# Side-chain substitutions in a minibinder against a DUF982 protein

The target is a DUF982 domain-containing protein, and the sequence used here may represent just one domain.

Target sequence: MIEINWGQPLSLVMSPAGDVQKFSTIEQVKYWLMKRWPIADEARSTALLQVEAAMDCVVPVDVARHAFVSAARSAGFIPEKPVNYTARQAA

Its binding site is a largely nonpolar loop with flanking helices, approached by a helical minibinder of 83 residues.

Starting binder: PSRLLSMIISNMGISEAETAEALNKRIAKWRKKNGPPSDKQLYDVVSDFFSKLLKLAGISEDEHYDELRALVDEWFEMAKRNQ

Here is the predicted structure of the unmutated complex.
């Protein structure tokens, strides 16, 4: 079984009280989009589509990460760290 | 890069390298489940990958059929060399 590597955990401030949820796996992200999301808008639908595509190895995980951040912002959540993480290193 | 691949890259905001990484993961997943693929099986995996990617990119497969076949042929040959 090939596991899909989500990358660095993504932390979202999810309440006015400052509660932080950490998203460490793509399965966790899918679960939250499906079962725990506070709204049902286009950004959520797009994120779920891209997350499923990444799990099916059709798109890179970064596409799913970007779409998830967009859905989070649309839902009023605040990323705890900058989500436009740009590695300028040539590997 | 082919014109069709350039359209996919533009619509999806991905790179050619990222596309290659995704396909390589898909082939590896298939191999782990099914064992080494025949040429036909590998071709079908690559073809299915691009059909799904086109759908996500909002690009009509029917309107770009010949370009799609050429793209699949090219990437299939690369995948064979990387086995």
């Amino acid at each position: 079984m090939i596991e899909i590597n989500w990358g660095q955990p993504l932390s979202l401030v999810m309440s006015p009280a400052g509660d932080v949820q950490k998203f460490s796996t793509i399965e966790q992200v899918k679960y939250w989009l499906m079962k725990r999301w506070p709204i049902a808008d286009e950004a959520r639908s797009t994120a779920l589509l891209q997350v499923e595509a990444a799990m099916d190895c059709v798109v890179p995980v970064d596409v799913a990460r970007h779409a998830f951040v967009s859905a989070a912002r649309s839902a009023g959540f605040i990323p705890e760290k900058p989500v436009n993480y740009t590695a300028r290193q040539a590997a | 890069p082919s014109r069709l691949l350039s359209m996919i890259i533009s619509n999806m905001g991905i790179s050619e390298a990222e596309t290659a990484e995704a396909l390589n993961k898909r082939i590896a997943k298939w191999r782990k489940k099914n064992g080494p693929p025949s040429d036909k099986q590998l071709y079908d995996v690559v073809s299915d990958f691009f059909s799904k990617l086109l759908k996500l990119a909002g690009i009509s497969e029917d309107e770009h059929y010949d370009e799609l076949r050429a793209l699949v042929d090219e990437w299939f040959e690369m995948a064979k060399r990387n086995q």

The target loop comprises C57, V58, V59 and P60. The preceding helix carries L49, Q50, A53 and the acidic D56, and the N-terminal M1 and I2 lie nearby. The binder meets this surface mainly through helices 2 and 3.

All structures here are computed, and every binding outcome is a prediction from a modeled interface, not a measurement. Each mutant is made from, and compared with, the working design, the best sequence up to that point.

## E18R/K29N

Both substitutions fall in binder helix 2. E18 rests on target P60, near the like-charged D62, and K29 touches target I2. Predicted binding is sharply reduced. The mutant has no reliable docked arrangement, so contacts cannot show which substitution is responsible.

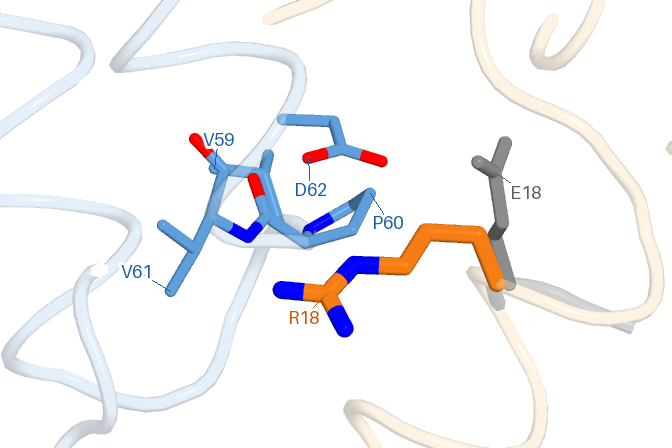
E18R laid onto the earlier pose, with the old side chain gray, the new one orange and target V59, P60, V61 and D62 blue. Dashes in these pictures mark polar contacts in a single prediction; the discussion ignores those that don't recur across predictions.

## E18K/A22L

Binder E18, beside target P60, becomes lysine, while A22, one turn along and touching target V59, becomes leucine. Predicted binding is essentially unchanged. K18 still meets P60, and L22 spans target C57, V59 and P60, but binder R26 loses its salt bridge to target D56. Gain and loss may cancel.

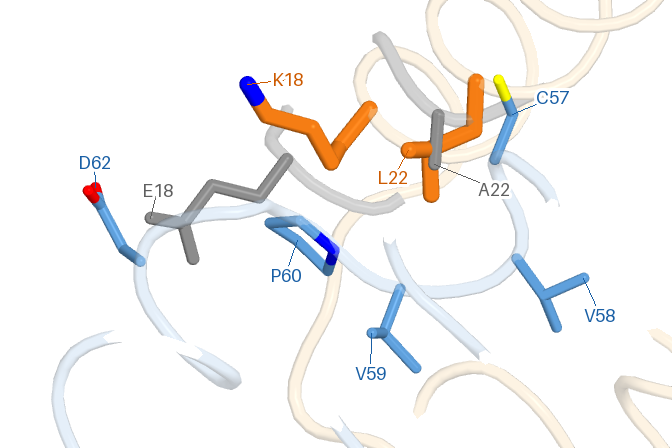
A22L and E18K beside target C57 through P60 and D62.

## E18H/A22W

The same binder positions, facing target P60 and V59, receive histidine and tryptophan. The predicted effect is strongly negative, and no dependable complex emerges. Tryptophan may crowd the target loop, although histidine could also contribute.

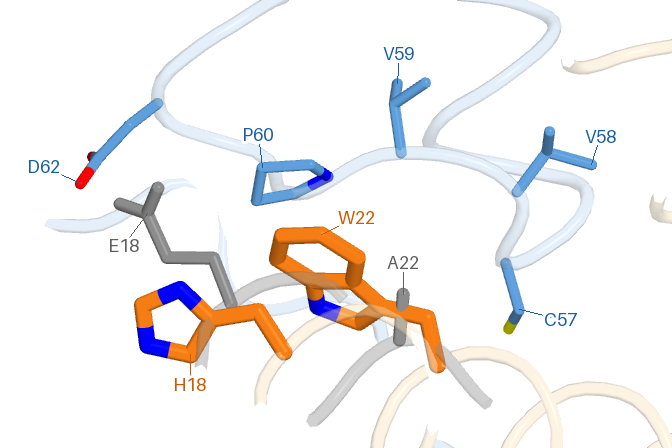
A22W and E18H beside target C57 through P60 and D62.

## K32E/W75Y

Binder K32, in helix 2, touches target M1 and I2 and hydrogen-bonds to the M1 backbone. W75, in helix 4, has no lasting target contact. The pair is predicted to be harmless, though no improvement. E32 hydrogen-bonds to the backbones of both target residues, suggesting that this edge does not require a positive charge.

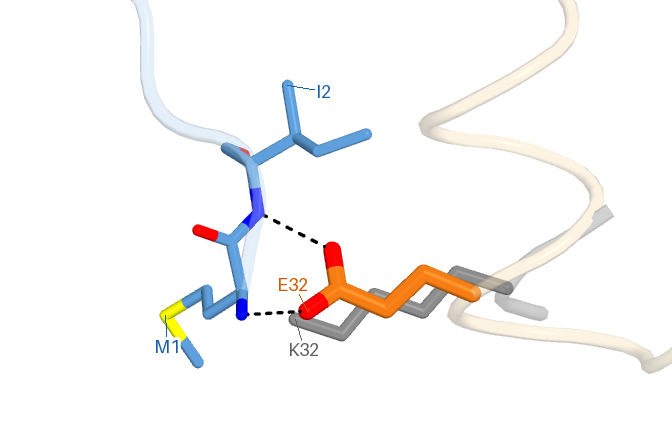
K32E with target M1 and I2.

## K52Y

In binder helix 3, K52 lies against target V58. With tyrosine here, predicted affinity falls steeply. The binder's placement becomes uncertain, perhaps because a rigid ring cannot fit like a flexible lysine, or because a positive charge near target D56 is lost.

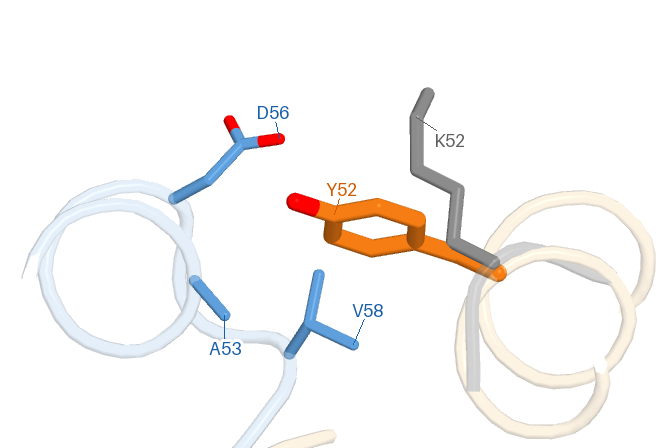
K52Y laid onto the earlier pose, with target A53, D56 and V58.

## L56V

Binder L56, also in helix 3, contacts target L49, A53 and V58. Shortening it to valine is predicted to be helpful, and this mutant replaces the starting sequence as the working design. V56 sits against target Q50, while binder R26 loses its salt bridge to target D56. These contacts do not readily explain the gain, though a smaller side chain may let the helix settle more comfortably.

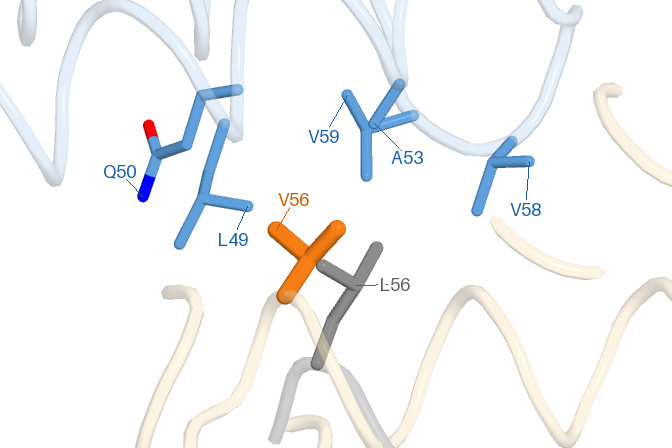
L56V among target L49, Q50, A53, V58 and V59.

## G13E/A22W

Binder G13, in the loop after helix 1, now hydrogen-bonds through its backbone to target R88, and A22 grazes target C57 and V58. With glutamate and tryptophan in their places, the mutant is predicted to bind far worse. It docks in no convincing way. Bulk at position 22 is again a suspect, but this pair does not isolate it.

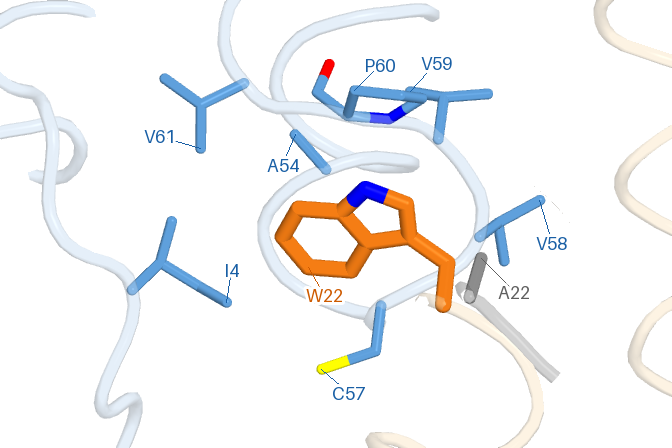
A22W with target I4, A54 and C57 through V61.

## K29P

Proline replaces binder K29, which touches target I2 from helix 2. Predicted binding is about the same. P29 keeps that contact, and binder R26 regains its salt bridge to target D56, possibly offsetting the usual cost of proline in a helix. The working design retains lysine.

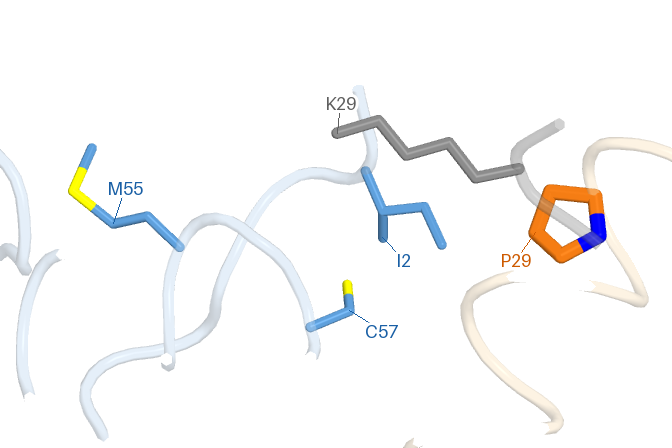
K29P near target I2, M55 and C57.

## L53V

Binder L53, one of the helix 3 residues around target V58, is shortened to valine. The substitution is predicted to be very harmful, leaving no well-defined complex. Valine probably lacks the reach to cover V58, and its branching near the backbone suits a helix less well.

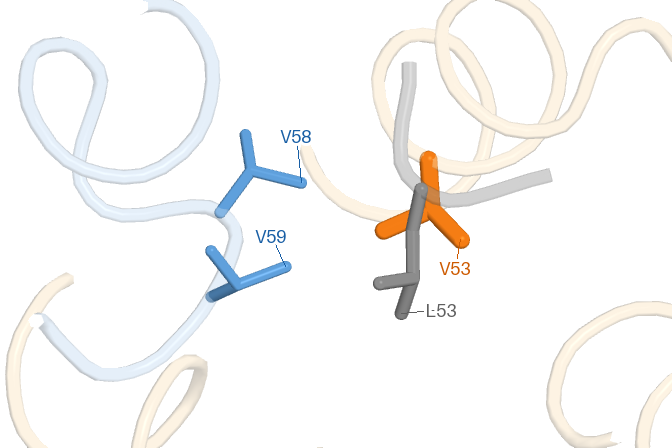
L53V facing target V58 and V59.

## M12H/K29L

Binder M12, in helix 1, brushes target Q50, V59 and V63, while K29 meets target I2. With histidine and leucine, predicted affinity falls. Yet H12 contacts all three neighbors more fully and hydrogen-bonds to Q50, and L29 still touches I2. The contacts leave the loss unexplained, although partly burying a polar ring may carry a cost.

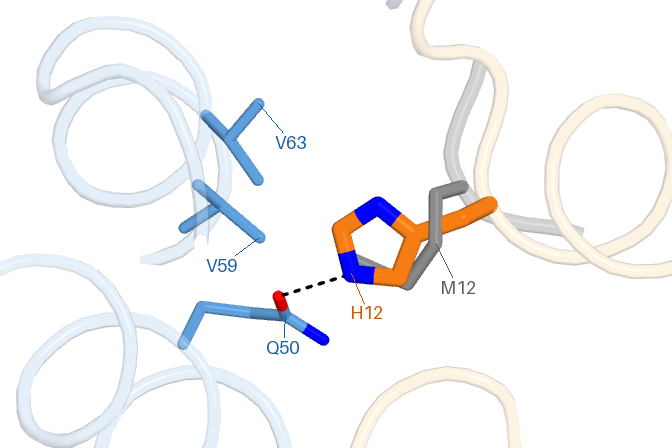
M12H with target Q50, V59 and V63.

## G13R

Arginine replaces binder G13, whose backbone bonds to target R88. The predicted effect is neutral. R13 only skims target R88 and Q89, which suggests that neither glycine nor its hydrogen bond is essential.

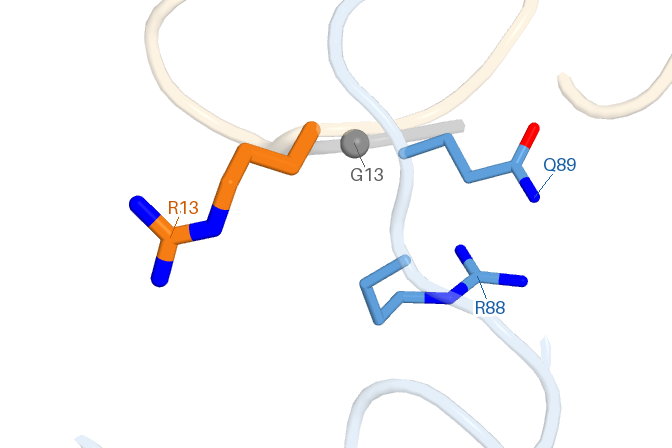
G13R near target R88 and Q89.

## E18H/R26S

In the working design, E18 touches target P60 and forms a salt bridge with target R88. R26, also in helix 2, hydrogen-bonds to the backbone of target D56. After both substitutions, predicted binding is greatly reduced, with no trustworthy placement. Histidine removes the negative charge and serine may be too short to reach D56, but their effects cannot be separated.

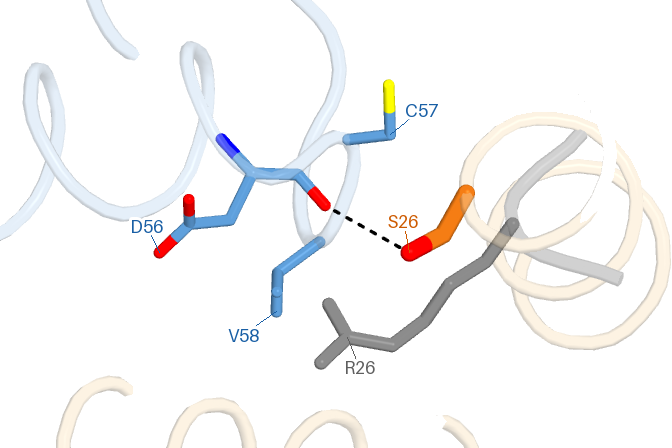
R26S opposite target D56, C57 and V58.

## L53I/V56I

Binder L53 and V56, touching target V58 and Q50 respectively, both become isoleucine. This mutant is predicted to bind much worse, and its orientation is unresolved. Both positions remain nonpolar, so shape at one or both is the likely problem.

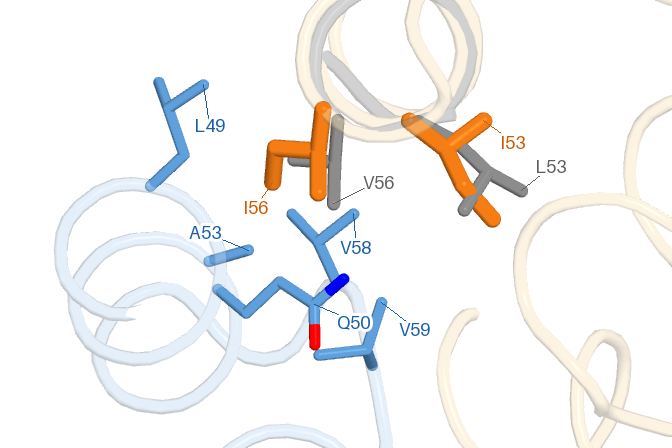
V56I and L53I laid onto the earlier pose, with target L49, Q50, A53, V58 and V59.

## R26Y

The working design still carries only L56V. Its R26, bonded to the backbone of target D56, becomes tyrosine. Predicted affinity rises sharply, and the substitution is kept. Y26 lies across target D56, C57 and V58, while binder K29 gains a salt bridge to D56 and a hydrogen bond to its backbone. The ring probably supplies a broad packing surface while lysine takes over the polar role.

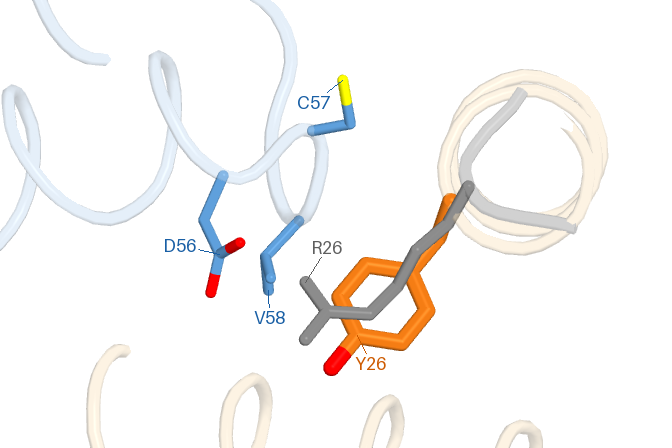
R26Y opposite target D56, C57 and V58.

## A22N/K25M

In binder helix 2, A22 lightly contacts target C57 and V58, and K25 rests on C57. With asparagine and methionine, predicted binding is improved, and both join the working design. N22 fits against target C57, V58 and V59, hydrogen-bonding to the backbones of C57 and V59, and M25 keeps the C57 contact. A compact amide plausibly suits the loop's exposed backbone, though methionine may share the credit.

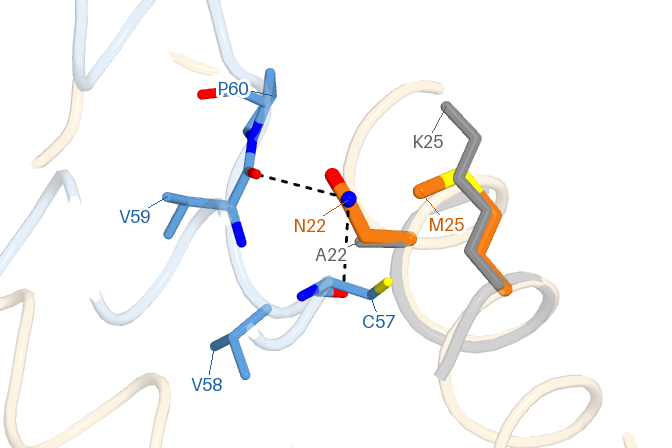
A22N and K25M along target C57 through P60.

## N22W

Tryptophan replaces binder N22, the backbone partner of target C57 and V59. The predicted effect is strongly negative. W22 contacts target V59, P60 and V63 without those hydrogen bonds, and the binder shifts. Its Y26 gains contact with target C57, but M25 leaves that residue, and I14 and E18 leave target P60. The large ring seems to displace its neighbors, consistent with both earlier tryptophan mutants at this position.

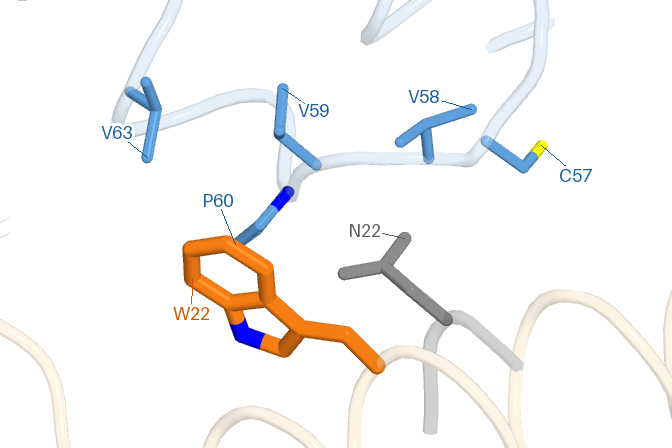
N22W with target C57 through P60 and V63.

## What this target wants from a binder

The best design overall carries A22N/K25M/R26Y/L56V and is predicted to bind far better than the start, with a confidently modeled interface.

Final binder: PSRLLSMIISNMGISEAETAENLNMYIAKWRKKNGPPSDKQLYDVVSDFFSKLLKVAGISEDEHYDELRALVDEWFEMAKRNQ

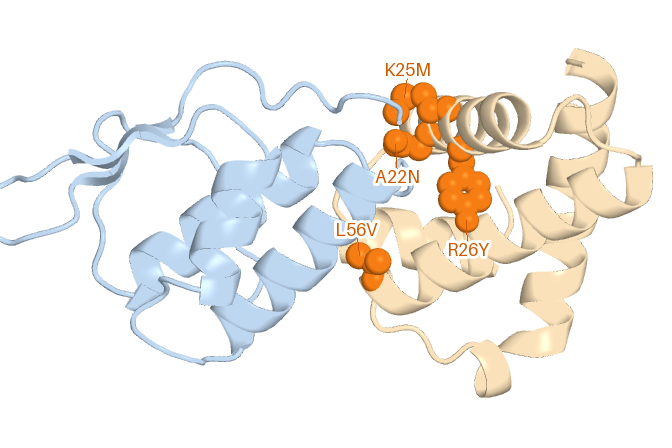
The final complex, with the target pale blue, the binder pale orange and the side chains that differ from the start as orange spheres.

The predictions favor enclosing target V58 with binder Y26, F49, K52 and L53. An aromatic ring suits position 26, leucine suits 53, and compact valine at 56 fits against target Q50 and A53. Binder M12, I14, E18 and M25 extend the packing over target Q50, P60 and C57.

They also favor well-placed polar partners: a small amide at binder position 22 for the target loop's backbone, and lysines at 29 and 52 for target D56. The periphery appears more permissive, accepting arginine at binder position 13 and glutamate at 32.

The clearest substitutions to avoid, according to the predictions, are tryptophan at 22, tyrosine at 52 and valine at 53. Paired isoleucines at 53 and 56 also fare poorly, suggesting that this surface needs the matching shape as well as nonpolar character.